We start with an 82-residue minibinder that has no settled place on its target, a peptidase A2 domain-containing protein from the Microgenomates group.

Here is the target: MTVFLPEVFPYQKLRGDFYPIVSAFVNLRADQPKTKTWALVDSGASISIFRPEIAVQLGIKIERGKPIDLEGVGGSIKGYIHELNLQISHKTIKCSVVFSKNYNVSVNLLGRAGFFESFLITFNEPKKQLTLL

And here is the starting binder: DEDDFLTLEEFRKEVREVVEKHFKNEDGKVDAFIFFHGFPFNQDAMDFQYFLVRKAPGREFLVSKKELEELLDEFLAKREAQ

Structure prediction before any mutation:
């Protein structure tokens, strides 16, 4: 029986403040080399959304994914869902990730669908630490 | 202090340290994208990764040590341009 211990991630500095950003290793198929990226753990996001450059690195044609409208303050933009393997800490999960050529946020987001469902997540704001189990 | 950004010289130094690790016992070329497996999080590293993706779209970008240093110089020069 293997027992996994919680992994602690110190928050990372971004634009003068500290955020729960984690490293993630990503591939489209399990037999492909992984691409490293970083993502903000964001309980306010219903689905994960990654920068289009990550899709390029993975060899993904963005528009071949399942279309989805992303709603925002300035209106909706078109995105496309792709299922990826994400390795975060000691665990690899299959997770739906949206790519859009019009995504203008500088950081990737790990949202509730797939990711939050796969980990027990603790935000320790006073210590500026995130724990994943 | 200060911001998410290193000075240009501090970022160049950080990149050089990782370059020395990857090219210490190698001749020829390595994949520039695997280079980032050794970087801690910071905005300059993210931006440099995206710059490289735009230079060579695809899953790999084979470069020599000299080529990678030239790409770094180009990236840093663009950061200073308005």
């Amino acid at each position: 029986m293997t027992v996994f211990l919680p992994e602690v991630f110190p928050y990372q500095k971004l634009r003068g403040d500290f955020y729960p950003i984690v490293s993630a290793f990503v591939n489209l198929r399990a037999d492909q080399p992984k691409t490293k990226t970083w993502a903000l753990v964001d309980s306010g996001a219903s689905i994960s959304i990654f920068r289009p450059e990550i899709a390029v690195q993975l060899g993904i044609k963005i528009e071949r994914g399942k279309p989805i409208d992303l709603e925002g303050v300035g209106g909706s933009i078109k995105g496309y869902i792709h299922e990826l393997n994400l390795q975060i800490s000691h665990k690899t999960i299959k997770c739906s990730v949206v790519f859009s050529k019009n995504y203008n946020v500088s950081v990737n987001l790990l949202g509730r669908a797939g990711f939050f469902e796969s980990f027990l997540i603790t935000f320790n704001e006073p210590k500026k630490q995130l724990t994943l189990l | 202090d200060e911001d998410d950004f290193l000075t240009l010289e501090e970022f160049r130094k950080e990149v050089r340290e990782v370059v020395e690790k990857h090219f210490k016992n190698e001749d020829g070329k390595v994949d520039a994208f695997i280079f980032f497996h050794g970087f801690p999080f910071n905005q300059d590293a993210m931006d440099f990764q995206y710059f490289l993706v735009r230079k060579a779209p695809g899953r790999e970008f084979l470069v020599s040590k000299k080529e990678l240093e030239e790409l770094l110089d180009e990236f840093l020069a663009k950061r200073e341009a308005q």

Every structure and every effect we discuss comes from comparing computed models, and none has been measured. Edits always refer to the binder, and each trial is made on the best design so far and judged against it.

Trial 1 makes two loop edits, D4Y and R59K. With the binder unplaced, neither Asp4 nor Arg59 has a partner we can name. The modelled interaction gets weaker, so we keep the starting design. The position remains uncertain, and there are no reliable contacts to explain the decline.

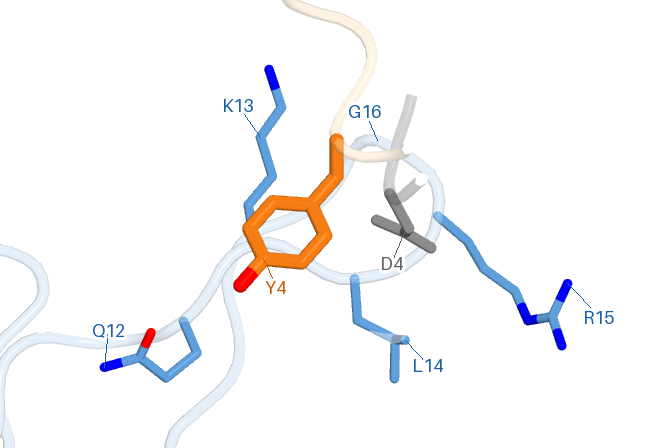
D4Y near target residues Gln12 to Gly16, with the old side chain in gray, the new one in orange and the target in blue. Dashes in these pictures mark polar contacts in a single prediction; a bond that most other predictions lack is treated as absent in the text.

Trial 2 pairs F39L, in a loop, with Q43E, in helix 3. Again, the old residues have no dependable contacts. This pair is predicted to improve binding greatly, and we carry both edits forward. The binder now has a defined seat: Glu43 lies against target Leu14 and Arg15 and forms a salt bridge with that arginine, while the backbone of Leu39 hydrogen-bonds to target Lys36. Putting a negative charge opposite a positive one plausibly helps anchor the binder, although the smaller side chain at 39 may matter too.

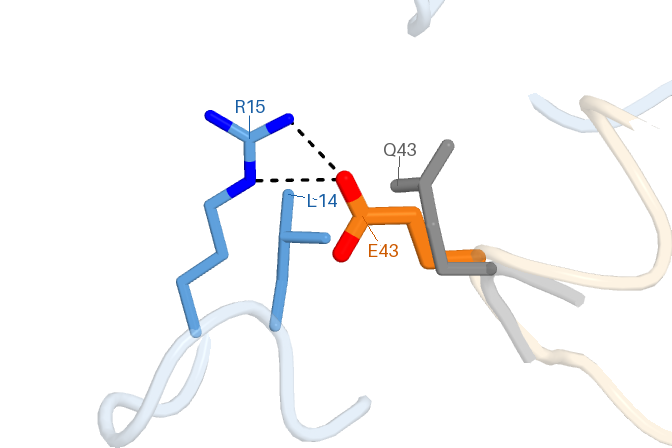
Q43E beside target Leu14 and Arg15.

In trial 3 we have H37N and V53G. His37, in helix 2, rests on target Phe25, and Val53, in helix 3, meets Glu53, Val56 and Gln57 on a target helix. The modelled interaction gets stronger, and both edits stay. Asn37 hydrogen-bonds through its backbone to target Lys36, while Gly53 only grazes target Glu53 and Val56.

Other contacts shift as well. Binder Phe36 reaches target Trp38, and Glu43 and Gln49 gain hydrogen bonds to the backbone of target Arg15 and to target Thr37, respectively. Meanwhile, binder Met46, Asp47 and Tyr50 lose contacts with target Ser106. Perhaps the smaller residues let the binder settle closer to the target's strands.

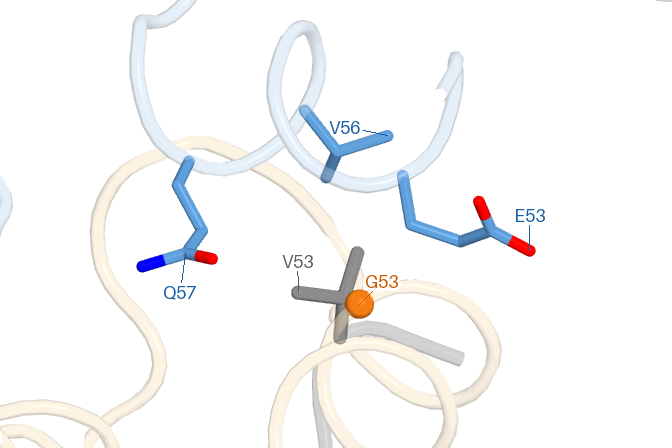
V53G facing target Glu53, Val56 and Gln57.

Trial 4 brings F33M, L39F and F41W. Phe33, in helix 2, leans on target Gln57, and Leu39 has its backbone bond to target Lys36. Phe41, in the same loop as Leu39, nestles among target Gln12, Ile21 and Trp38. The modelled interaction gets much weaker, and we discard the set. The binder can no longer be placed with confidence. Larger rings at 39 and 41 may crowd the loop, or the ring at 33 may be missed; we cannot tell which.

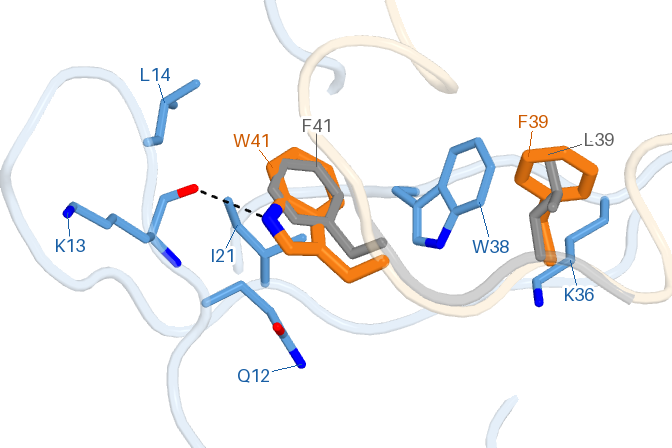
F41W and L39F with target Gln12, Ile21, Lys36 and Trp38.

Trial 5 changes helix 2 with F33I and N37A. Going in, Phe33 touches target Gln57 and the backbone of Asn37 bonds to target Lys36. Together these edits are predicted to impair binding severely, so neither is kept. Once more the binder loses its defined seat. Alanine can still make a backbone bond, so the trouble may lie in losing the asparagine's polar side chain, or in trading a flat ring for a β-branched residue.

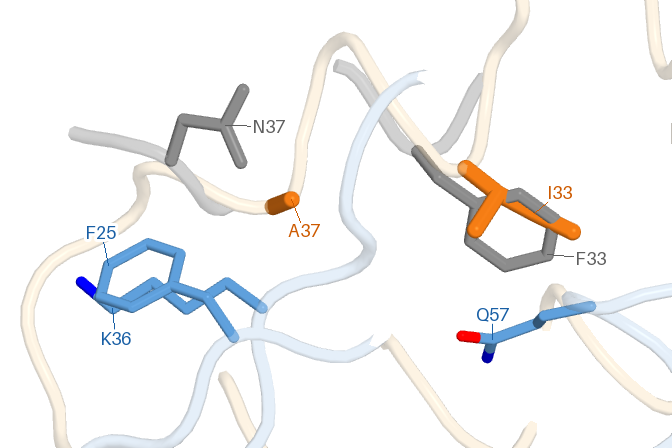
N37A and F33I near target Phe25, Lys36 and Gln57.

For trial 6 we move to the loop after helix 3, with A56L and R59P. Ala56 just brushes target Val56. Arg59 lies along target Gln57, Leu58 and Gly59, and shares a hydrogen bond, backbone to backbone, with target Val56. The result is a far weaker modelled interaction, and we leave these edits behind. No reliable placement survives. Proline has no backbone NH and restricts the chain, which could disrupt this loop, while leucine may be too large for position 56.

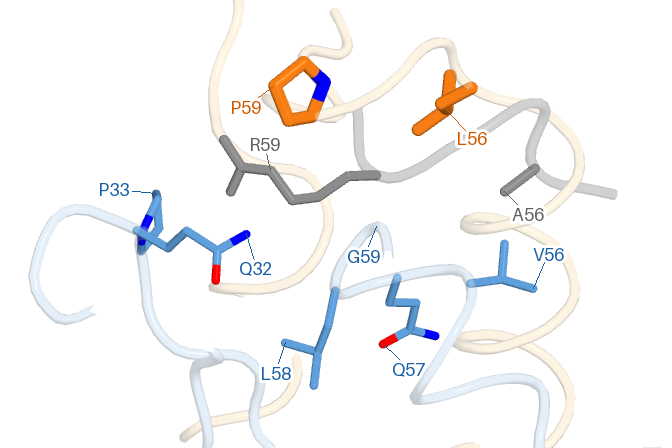
R59P and A56L alongside target residues Val56 to Gly59.

Trial 7 is a single edit, F36M, replacing the helix 2 phenylalanine that sits against target Trp38. It is predicted to improve binding by a large margin, and it joins the best design so far. Interestingly, Met36 makes only light contact with target Lys36 and Trp38. The gains appear around it: binder Phe33 and Ile34 now meet target Thr35, and Asn37 meets target Phe25. Here we can credit one edit, and the likely explanation is that a slim, flexible side chain lets the rest of the helix lie closer. So a residue can touch the target and still be in the way.

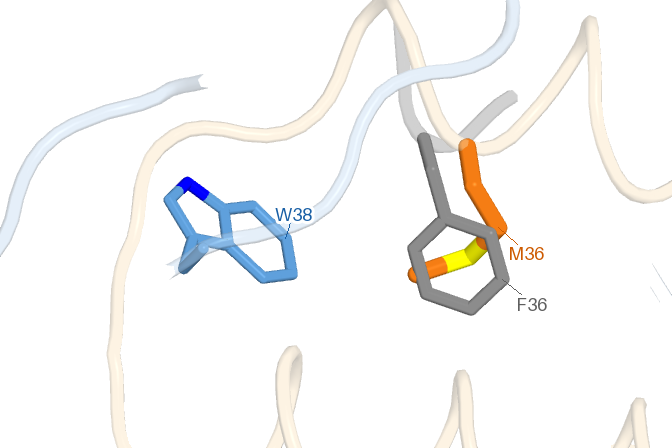
F36M next to target Trp38.

Trial 8 tries E60P and S64T, at loop positions that make no lasting contact with the target. Predicted binding is essentially unchanged, and we stay with the design we had. Pro60 and Thr64 do not engage the target either, which probably explains the indifference.

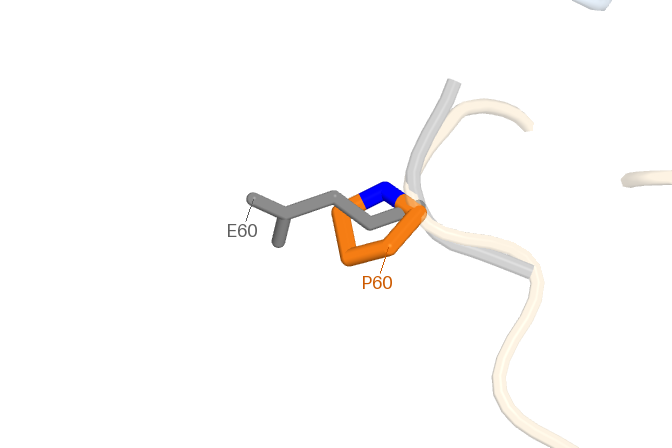
E60P, with no target residue close enough to show.

Trial 9 combines F5Y, I34V and M36W. Phe5, in the opening loop, has no regular partner; Ile34 rests on target Thr35; and Met36 skims target Lys36 and Trp38. The modelled interaction weakens sharply, and the edits are dropped. Trp36 does press against target Trp38, and binder Gln49 gains contacts with target Gln57. But Tyr5 only grazes target Lys13, and Val34 only grazes target Pro33 and Lys34. Binder Phe33 and Asn37 both lose target Thr35, and Asn37 also loses Phe25. This looks like trial 7 in reverse, with a big ring propping the helix away, though shortening Ile34 could contribute.

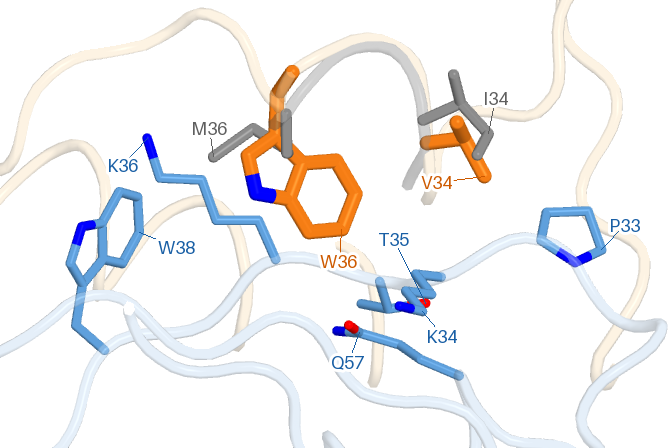
M36W and I34V opposite target residues Pro33 to Lys36 and Trp38.

Trial 10 puts E43Q, A45V and Y50V into helix 3. Glu43 touches target Leu14 and hydrogen-bonds to the backbone of target Arg15, and Ala45 sits against target Trp38. Tyr50 spreads across target Arg51, Glu53, Ile54 and Ser106, with a hydrogen bond to that serine's backbone. These edits are predicted to impair binding heavily, and we reject them. The binder's position becomes uncertain again. We have removed a charge, enlarged a small contact residue and lost a broad ring with its hydroxyl, and any of those could be responsible.

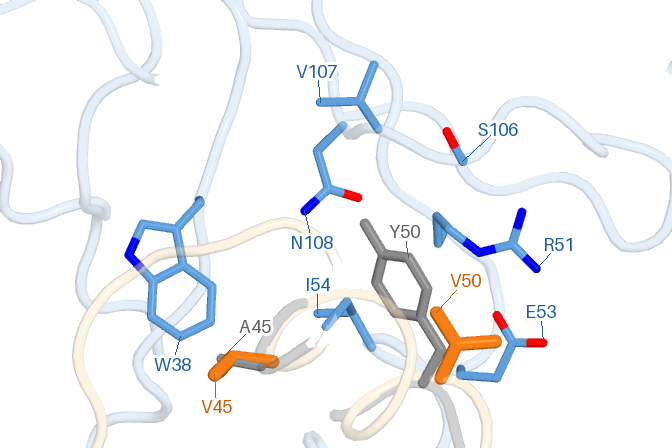
Y50V and A45V with target Trp38, Arg51, Glu53, Ile54 and Ser106.

Trial 11 makes just one edit, F5E, where the phenylalanine has no consistent target contact. The modelled interaction holds about level, so the edit is not adopted. Glu5 finds no partner either. When swapping an aromatic ring for a charge matters so little, the position probably lies outside the interface.

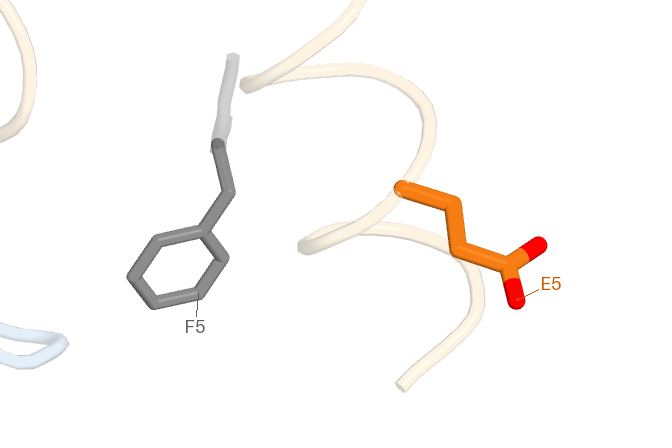
F5E, with the old binder laid onto the new pose and no target residue near enough to draw.

Trial 12 takes up two loop positions with L39I and R59L. Leu39 makes its backbone bond to target Lys36, and Arg59 now stretches across target Gln32, Gln57, Leu58 and Gly59. The pair is predicted to impair binding, and we set it aside. Ile39 preserves the backbone bond, but Leu59 retains only target Gly59. That points toward the loss of arginine's long reach over this partly polar patch, although branching at 39 may also have a cost.

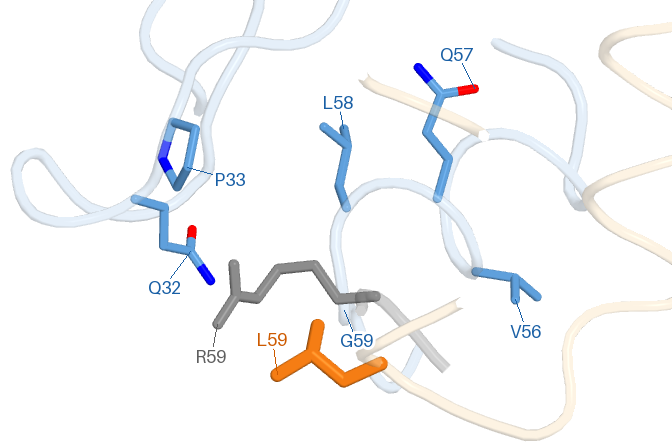
R59L near target Gln32, Gln57, Leu58 and Gly59.

In trial 13, E2S accompanies F5E. Neither Glu2 nor Phe5 keeps up any contact with the target. We see no real change in predicted binding, and the best design so far stands. Ser2 and Glu5 remain unengaged, as we might expect if this end of the chain contributes little.

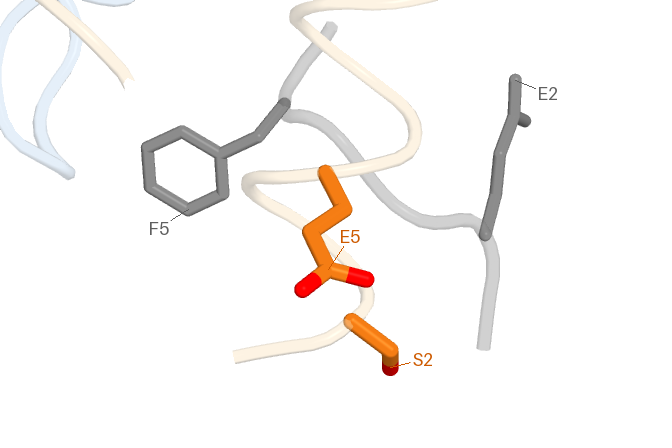
F5E and E2S, with the old binder laid onto the new pose and no target residue in range.

Trial 14 groups F5L, F33Y and P40E. Phe5 has no partner, Phe33 lies on target Thr35 and Gln57, and Pro40, in the loop after helix 2, lightly touches target Lys36 and Trp38. The modelled interaction gets weaker, so we keep none of them. Leu5 stays clear of the target, Tyr33 keeps the same neighbours, and Glu40 brushes only Trp38. These contacts explain little. Proline may help shape the loop, or the added hydroxyl at 33 may be poorly accommodated.

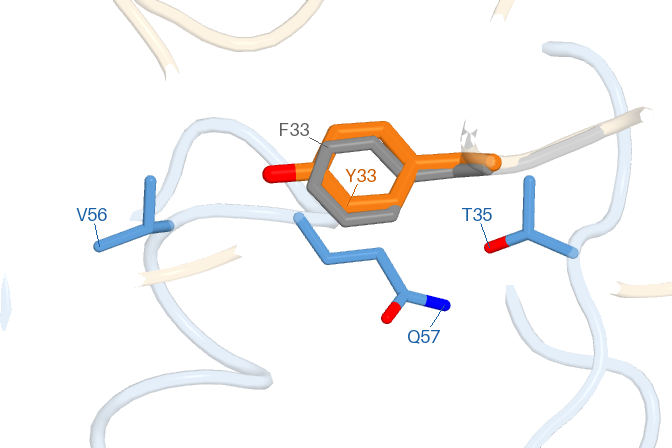
F33Y with target Thr35, Val56 and Gln57.

Trial 15 introduces D3N and E26P, replacing loop residues with no persistent hold on the target. Predicted binding stays much the same, and we do not take the edits forward. Asn3 and Pro26 form no stable contacts, so the interface presumably goes undisturbed.

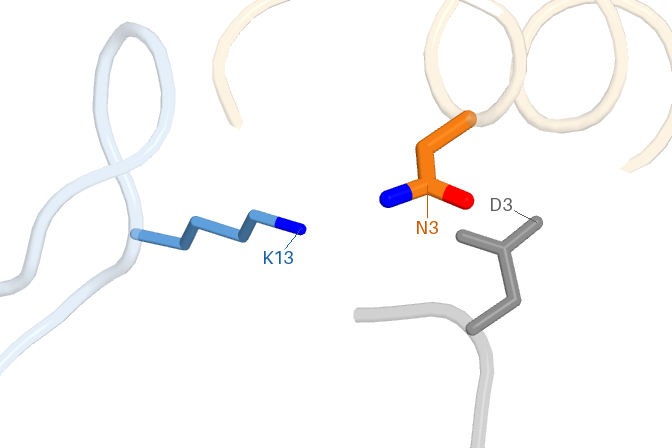
D3N near target Lys13, with the old binder laid onto the new pose.

Trial 16 makes K13A and H22A in helix 1 and D47E in helix 3. At this point none of the old residues reliably touches the target. The modelled interaction gets stronger, and we keep all three edits. The alanines remain out of contact, Glu47 just reaches target Arg15 and Ser106, and binder Ile34 shifts from target Thr35 to Pro33. A longer acidic side chain may suit the nearby arginine, and alanine tends to stabilise helices, but these small contact changes do not establish a cause.

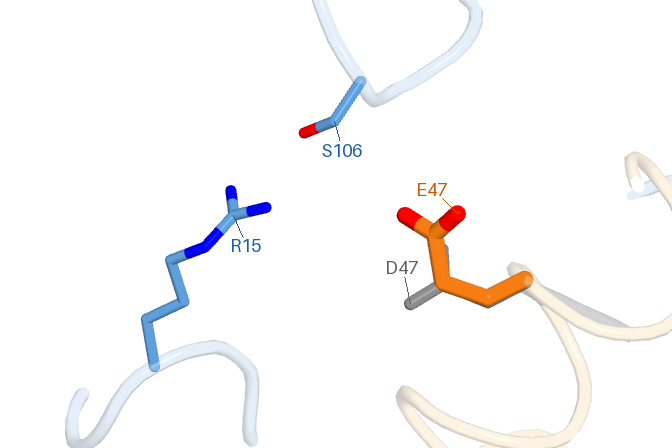
D47E beside target Arg15 and Ser106.

That gives us the best design overall, which carries K13A, H22A, F36M, H37N, F39L, Q43E, D47E and V53G. It has a confidently modelled interface and is predicted to bind far better than the start.

Here is its sequence: DEDDFLTLEEFRAEVREVVEKAFKNEDGKVDAFIFMNGLPFNEDAMEFQYFLGRKAPGREFLVSKKELEELLDEFLAKREAQ

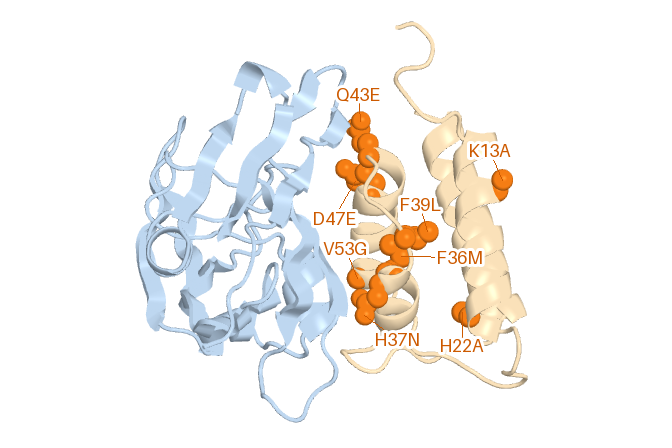
The final complex, with the target in pale blue, the binder in pale orange and the side chains that differ from the start as orange spheres.

So what does this target want? Along its strands, the predictions favor a close approach by helix 2 and the following loop. A slim methionine at binder position 36 is the best isolated lesson. Asn37 supplies a compact polar side chain, touching target Phe25 and Thr35 and hydrogen-bonding to the backbone of Lys34 and Lys36. Leu39 contributes a backbone bond to target Lys36. Hydrophobic contact comes from Phe33 against target Thr35 and Gln57, Ile34 against Pro33, and Phe41 among Gln12, Ile21 and Trp38.

On helix 3, the predictions favor acidic Glu43 opposite target Arg15, small Ala45 against target Trp38, and Tyr50 covering the target's helix and bonding to Ser106. The final model also has Met46 against target Ser106 and Val107, Gln49 hydrogen-bonding to target Lys36 and Thr37, and Arg54 in a salt bridge with target Glu53, though close to the like charge of target Arg51. Those three binder residues were never varied. Beyond the helix, long, polar Arg59 spans target Gln32 and Gln57 to Gly59.

The predictions argue against a bulky ring at binder position 36. More tentatively, because the edits came in groups, they argue against larger rings at 39 and 41, against replacing Phe33, Asn37, Pro40 or Arg59, and against removing the charge at 43 or the ring at 50. Edits confined to loop positions away from the target offer little predicted gain.